# Mutational analysis of a minibinder against a Spirosoma collagen-like protein

The target was a collagen-like protein from Spirosoma, possibly a single domain of it: MSHLQGFSLTTYLVMCLLCFQQCQPKAGDPGPKGDTGANGAQGATGPAGSAGATGTANVQYSPWITTTFSGSSNVYVGIINALPITQDVLDKADIRIYWKDGDRVISLPYAETTGNTTLTVHVRFYVARIEVRLAYLLTPQQFRYVIIPGATLVGGRKGSVDYTDYEATRQTFNIPD

The starting design was a minibinder of 73 residues: SPEEREAAKKFKEKYGPELYEAIREFLKARKEYGELNPAEDRKIIIEQLASQGLAGPDDPVLQAFLKAALESQ

Here is the predicted structure of the unmutated complex.
Amino acid sequence: MSHLQGFSLTTYLVMCLLCFQQCQPKAGDPGPKGDTGANGAQGATGPAGSAGATGTANVQYSPWITTTFSGSSNVYVGIINALPITQDVLDKADIRIYWKDGDRVISLPYAETTGNTTLTVHVRFYVARIEVRLAYLLTPQQFRYVIIPGATLVGGRKGSVDYTDYEATRQTFNIPD
Amino acid sequence: SPEEREAAKKFKEKYGPELYEAIREFLKARKEYGELNPAEDRKIIIEQLASQGLAGPDDPVLQAFLKAALESQ
């Protein structure tokens, strides 16, 4: 049960009351809304590598993460552990994910039809994880995620880089190979 | 347990409720998918937080919270 009821009594002396009351359990609502802004993570995390243009200092990215898939009957799921994806990130940031497929890097989501077969690679973002979902079982695959805060500006304006273009994104945010 | 509550309280005070909830959701997902392994999960959490500059790997507040959270599994 991925339910909030697992929390200690002391932490949630009120919340236990009434999960039925509409705690938004199905929406993956994280626990209590805590303090805003001043929360424990030391504010913005600088980019790995070097200082970029104004507004790129807060971009976070993962290494290439190897993910395995499990499931059956045309539903296969790979889990990417992504602790930097807080509820605030889900609400306000642009999260991009890339698939290293042989010698190419593919922005997700992805669909390709060859012959009579369509391969789709879907993603779902949750607090602390990304689910990569497929209709076919694959051998382990590598993924990288990039978290771009909603106020990030590149070249003095928001959205000036096409984040589906991996090389443009990598160079913009100084992400290493 | 009282130890768990105190460690969680100190963690939330230092790092905020959003990171606290992210770690809780991480562990919940690991358990739900049958992959929970306290030693490995502790390593993954510390590595992800440190590599992103979100917490120091040797921070005693983080260490106490993870110890308590993983022992209650």

The site lay around target residues Ile79 to Asp88 and Val127 to Glu131. It also included the Gln60 to Ser62 loop, Tyr145 on a strand, and residues between Lys26 and Thr45. All structures and effects described here were predicted by a model, and real binding may differ. Each variant was made from the best design so far, termed the template, and compared with it. The starting design could not be placed on the target with confidence.

## 1. Glutamate 18 to serine

With glutamate 18 mutated to serine, the binder was predicted to grip the target more tightly than the starting design. Ser18, in helix 2, formed a hydrogen bond to target Asp88. Glu18 had no reliable contacts for comparison, but a small hydroxyl donor plausibly suited this acidic neighbour better than another negative charge. The variant became the template.

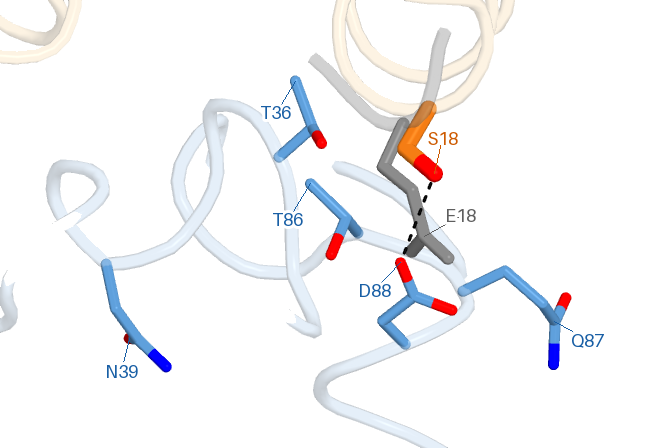
Glutamate 18 to serine near target Thr86, Gln87 and Asp88, with the old side chain in gray, the new one in orange and target residues in blue. These views use one predicted model apiece and draw its polar contacts as dashes; a bond that most other predictions lack is treated as absent in the text.

## 2. Glutamine 48 to glutamate

Mutating glutamine 48 to glutamate neither helped nor hurt predicted binding. Gln48, in helix 3, rested against target Leu83 and hydrogen-bonded to the backbone of Asn81 and Leu83. In a shifted pose, Glu48 kept only the bond to Leu83 but lay along the target from Asn81 to Pro84. The broader contact may have offset the loss of the amide donor. Gln48 was retained.

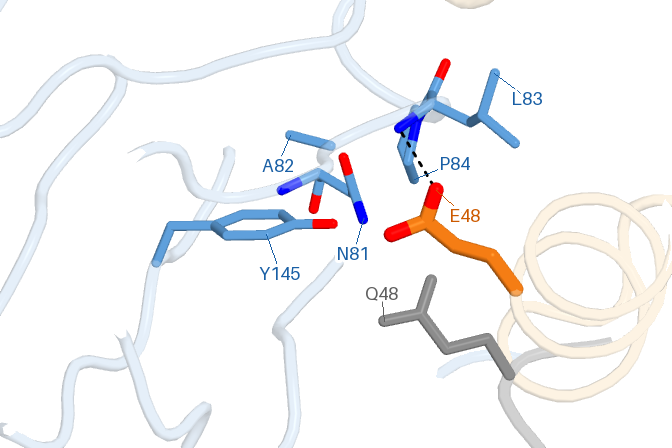
Glutamine 48 to glutamate beside target Asn81, Ala82, Leu83 and Pro84.

## 3. Alanine 29 to tyrosine

For the binder carrying alanine 29 to tyrosine, the modelled association was strongly favored over the template. Ala29, in helix 2, had reached only target Arg129. As the pose adjusted, Tyr29 lay against Ile79, Ala128 and Arg129 and hydrogen-bonded to Asn81 and the Ala128 backbone. A large ring with a polar tip probably filled space that a methyl group had left empty. The mutation was carried forward.

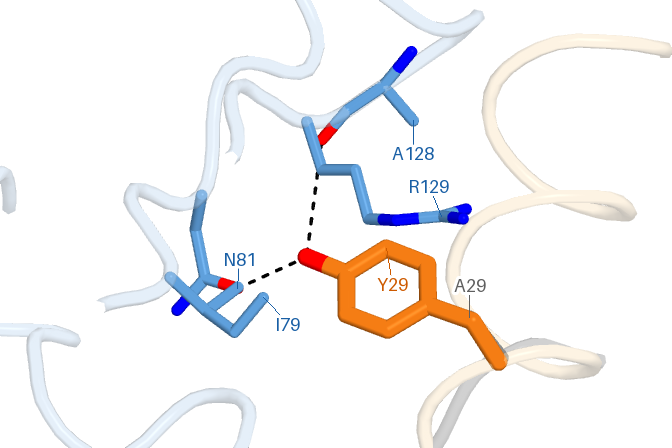
Alanine 29 to tyrosine among target Ile79, Asn81, Ala128 and Arg129, with the old binder laid onto the new pose.

## 4. Isoleucine 45 to leucine

Mutation of isoleucine 45 to leucine was predicted to be highly detrimental to binding. Either side chain, on helix 3, met target Leu83, but the pose moved. Binder Phe26 lost its contact with Leu83, while binder Ile23 and Ile44 settled against Leu83 and Asn81, respectively. Since the two isomers differ only in branching, the fit around Leu83 appeared to depend on precise shape. Ile45 was kept.

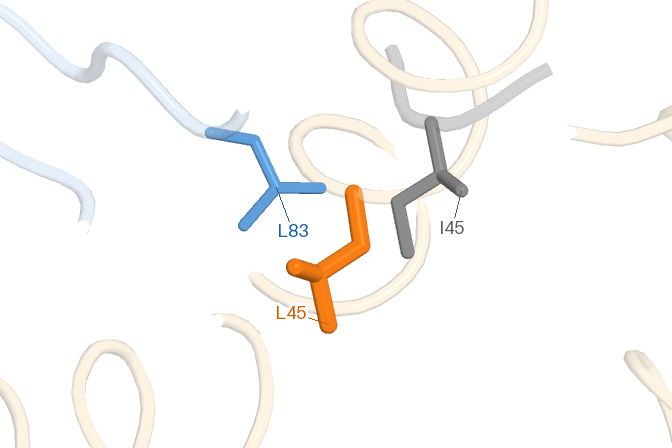
Isoleucine 45 to leucine next to target Leu83.

## 5. Arginine 30 to phenylalanine

Changing arginine 30 to phenylalanine was expected to lower affinity sharply. Arg30, in helix 2, had no persistent contact with the target, whereas Phe30 leaned on target Asn81. In the altered pose, binder Tyr29 lost its hydrogen bond to Asn81 and its packing against Ala128, and binder Tyr33 left Ile79. The new ring may have crowded its neighbours out of better positions. The mutation was discarded.

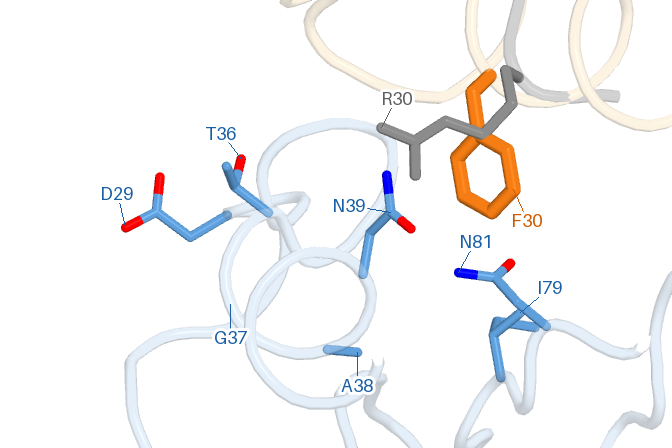
Arginine 30 to phenylalanine near target Ile79, Asn81 and Thr36 to Asn39.

## 6. Glutamate 21 to aspartate

Once glutamate 21 became aspartate, the binder was predicted to hold the target about as tightly as the template did. Glu21, in helix 2, only grazed target Gln87 and Val127, and the shorter Asp21 grazed Val127 alone in a shifted pose. Such a peripheral side chain presumably had little to lose by shortening. The template was unchanged.

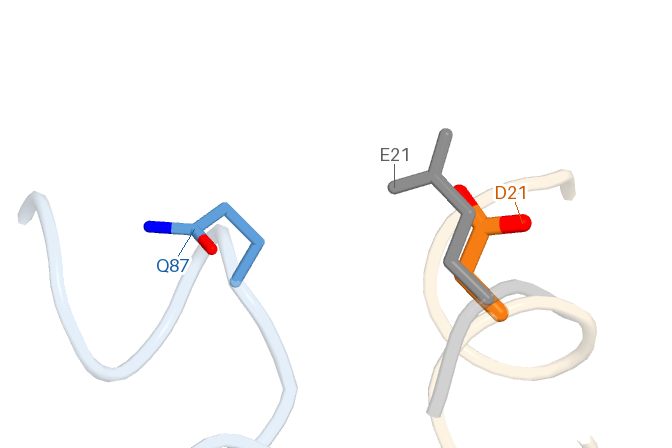
Glutamate 21 to aspartate near target Gln87.

## 7. Glutamine 52 to phenylalanine

Mutating glutamine 52 to phenylalanine helped predicted binding. Gln52, in helix 3, had touched target Pro84 and hydrogen-bonded to the Tyr61 backbone. Phe52 nestled among Ala44, Gln60, Tyr61, Ser62, Pro84 and Tyr145, and its own backbone formed a hydrogen bond to Gln60. The pose shifted, and binder Gln48 no longer packed against Asn81. Burying a ring among proline and tyrosine side chains likely outweighed the lost contacts. This variant became the template.

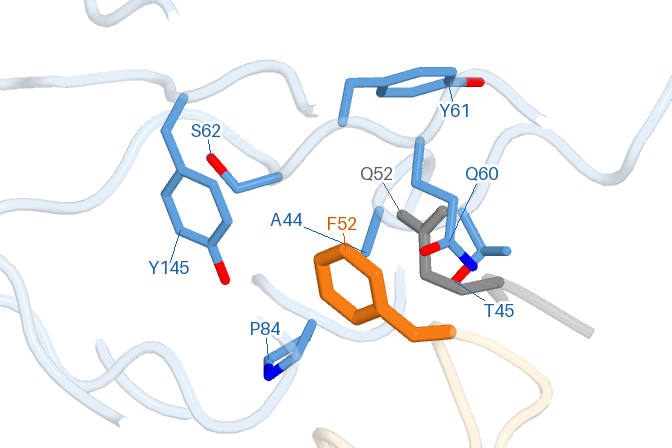
Glutamine 52 to phenylalanine among target Ala44, Gln60, Tyr61, Ser62, Pro84 and Tyr145.

## 8. Tyrosine 29 to glutamate

With tyrosine 29 mutated to glutamate, the modelled association was disfavored relative to the template. Glu29 formed a salt bridge with target Arg129 but gave up the tyrosine's hydrogen bonds and its contacts with Ile79 and Ala128. As the pose changed, binder Tyr33 moved from Ile79 to target Pro30 and Gly31. Like the alanine comparison, this suggested that the position needed the ring's broad coverage, which a charge pair did not replace. Tyr29 was retained.

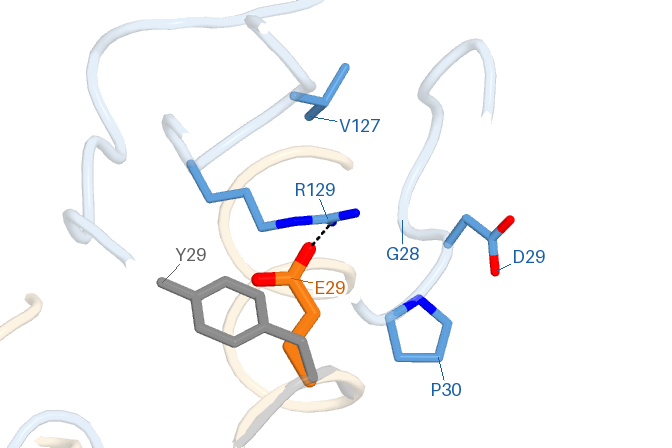
Tyrosine 29 to glutamate near target Val127 and Arg129, with the old binder laid onto the new pose.

## 9. Leucine 19 to proline

Mutation of leucine 19 to proline was predicted to be detrimental to binding. Leu19 had brushed target Leu83 and Thr86, and Pro19 brushed only Thr86. The pose shifted, and binder Phe52 lost contact with Ser62. Proline lacks a backbone amide hydrogen and restricts the chain's geometry, so it may have disturbed helix 2 in addition to removing a small hydrophobic contact. The mutation was not adopted.

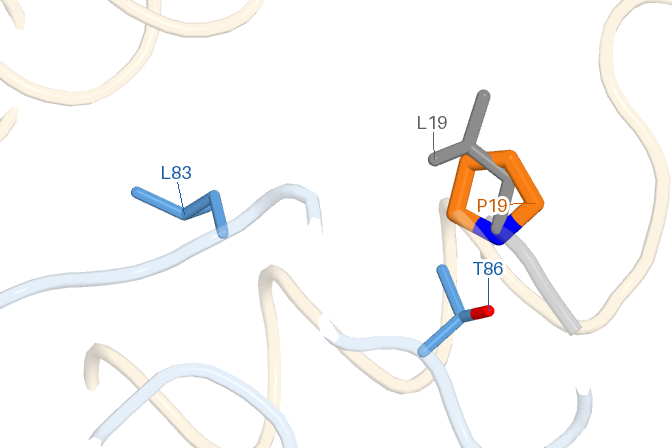
Leucine 19 to proline near target Leu83 and Thr86.

## 10. Phenylalanine 52 to tryptophan

Changing phenylalanine 52 to tryptophan was expected to leave affinity intact. In an adjusted pose, Trp52 preserved the backbone hydrogen bond to target Gln60 and most of the ring contacts, exchanging Ala44 for Ile147. The pocket seemed to accept either aromatic side chain without rewarding the extra bulk. Phe52 stayed in the template.

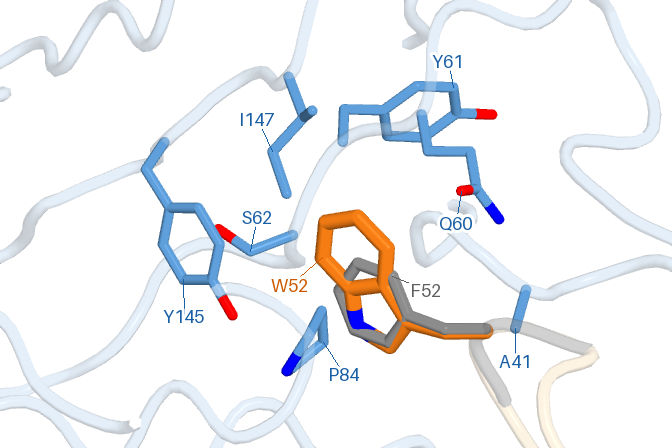
Phenylalanine 52 to tryptophan among target Gln60, Tyr61, Ser62, Pro84, Tyr145 and Ile147, with the old binder laid onto the new pose.

## 11. Isoleucine 23 to glutamate

After isoleucine 23 was mutated to glutamate, the binder was predicted to grip the target far more loosely than the template. Ile23, in helix 2, had made only glancing contact with target Leu83, yet the variant could no longer be placed reliably. That contact alone did not explain so large a loss. A charge may have been poorly tolerated near Leu83 or between the binder's own helices. Ile23 was kept.

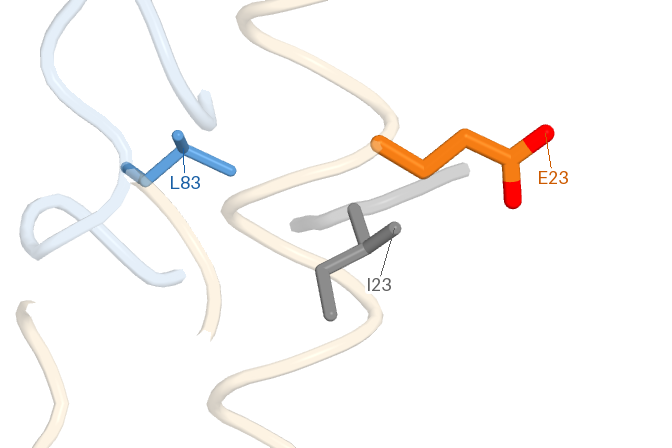
Isoleucine 23 to glutamate near target Leu83, with the variant laid onto the template's pose.

## 12. Glutamate 25 to phenylalanine

Mutating glutamate 25 to phenylalanine hurt predicted binding. Both side chains, on helix 2, rested against target Val127, but the variant adopted a different pose. The local contacts did not account for the outcome, although a rigid ring may have fitted the original arrangement less well than flexible glutamate. Glu25 was retained.

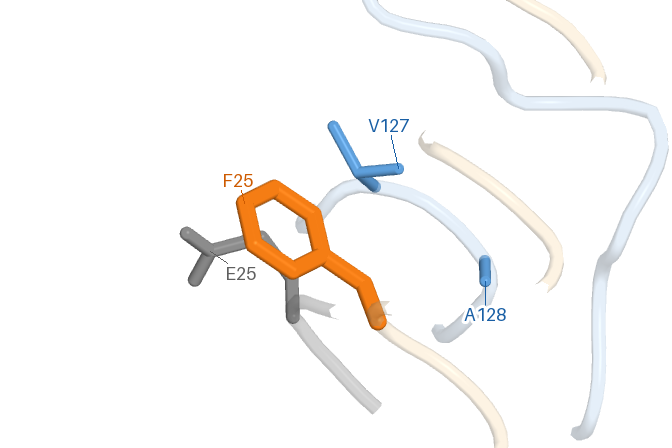
Glutamate 25 to phenylalanine beside target Val127 and Ala128.

## 13. Tyrosine 33 to glutamate

For the variant carrying tyrosine 33 to glutamate, the modelled association was on par with the template. Tyr33, in helix 2, had lain against target Ile79 and hydrogen-bonded to Glu131, whereas Glu33 made no lasting contact. The pose shifted, and binder Tyr29 also lost its hydrogen bonds and its contact with Ala128. These losses left the neutral outcome unexplained, but hinted that Tyr29 contributed mainly through its remaining contacts with Ile79 and Arg129. The template stood.

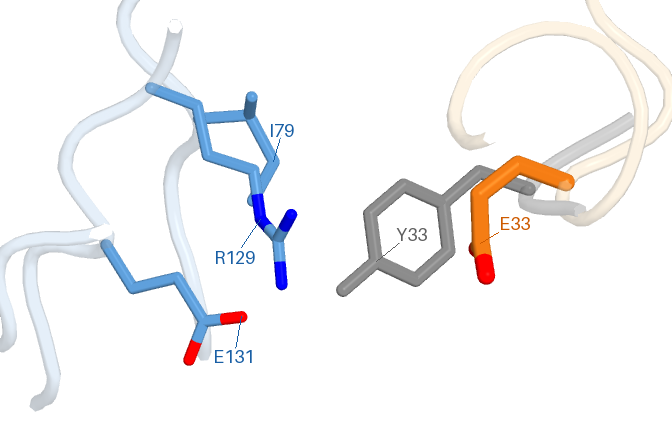
Tyrosine 33 to glutamate near target Ile79, Arg129 and Glu131.

## 14. Leucine 54 to alanine

Mutation of leucine 54 to alanine was predicted to weaken binding. Leu54, in the loop after helix 3, had covered target Pro84, which Ala54 did not steadily reach. In the shifted pose, binder Ile44 and Gln48 gained contact with Asn81, while binder Tyr29 parted from Ala128. The loss of hydrophobic cover over Pro84 was a likely cause. Leu54 was kept.

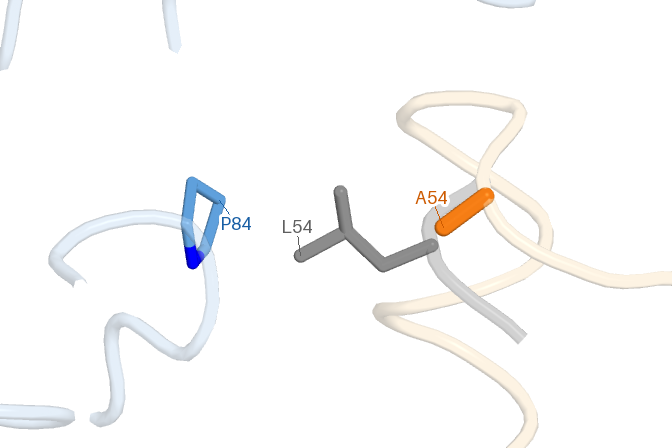
Leucine 54 to alanine next to target Pro84.

## 15. Glutamate 21 to glutamine

Changing glutamate 21 to glutamine was expected to leave affinity essentially unaltered. Despite a shift in pose, Gln21 skimmed target Gln87 and Val127 as Glu21 had. Together with the aspartate variant, this suggested that neither the charge nor the exact length mattered much here. The mutation was not carried forward.

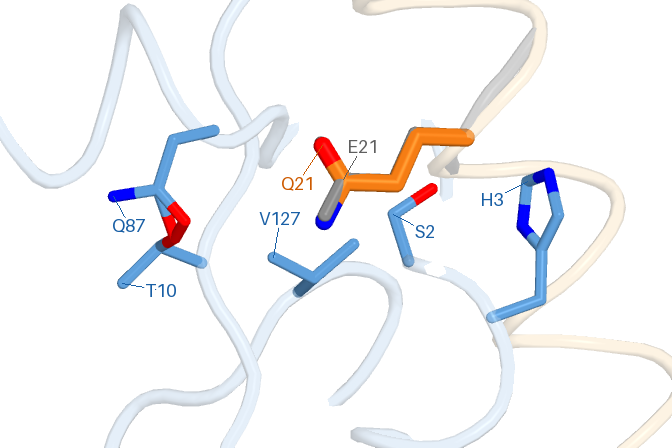
Glutamate 21 to glutamine near target Gln87 and Val127, with the old binder laid onto the new pose.

## The final design and the preferences of the target

The best design came from variant 7 and combined glutamate 18 to serine, alanine 29 to tyrosine and glutamine 52 to phenylalanine. It was predicted to bind far better than the starting design, with a confidently modelled interface.

Its sequence was: SPEEREAAKKFKEKYGPSLYEAIREFLKYRKEYGELNPAEDRKIIIEQLASFGLAGPDDPVLQAFLKAALESQ

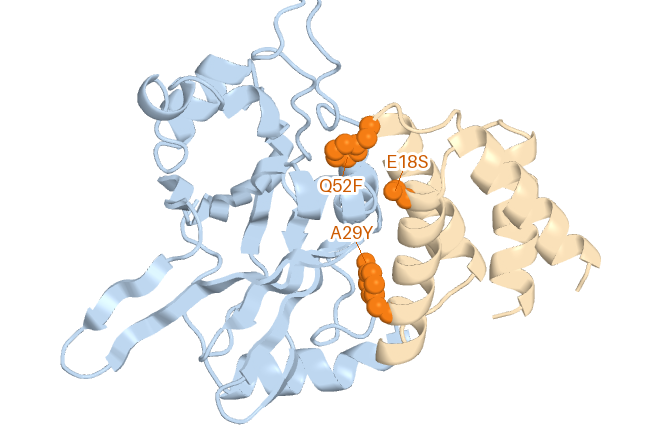
The whole final complex, with the target in pale blue, the binder in pale orange and the side chains that differ from the start as orange spheres.

The predictions favored a binder with aromatic anchors on helices 2 and 3. These were tyrosine at position 29, against target Ile79 and Arg129, and phenylalanine or tryptophan at position 52, against target Tyr61, Pro84 and Tyr145. At position 18 they preferred a small hydrogen-bond donor facing target Asp88. Between the anchors, they favored closely fitted hydrophobic cover of target Leu83 and Pro84, supplied by binder Ile45, Leu54 and probably Phe26, with Ile23 nearby. Binder positions 21, 33 and 48 tolerated the polar substitutions tried.

The predictions disfavored glutamate at binder positions 18, 23 and 29, proline at 19, and truncation at 54. They also disfavored phenylalanine at 25 or 30, and even the conservative leucine at 45. Added hydrophobic bulk thus appeared useful only where the target had room for it and the surrounding fit was preserved.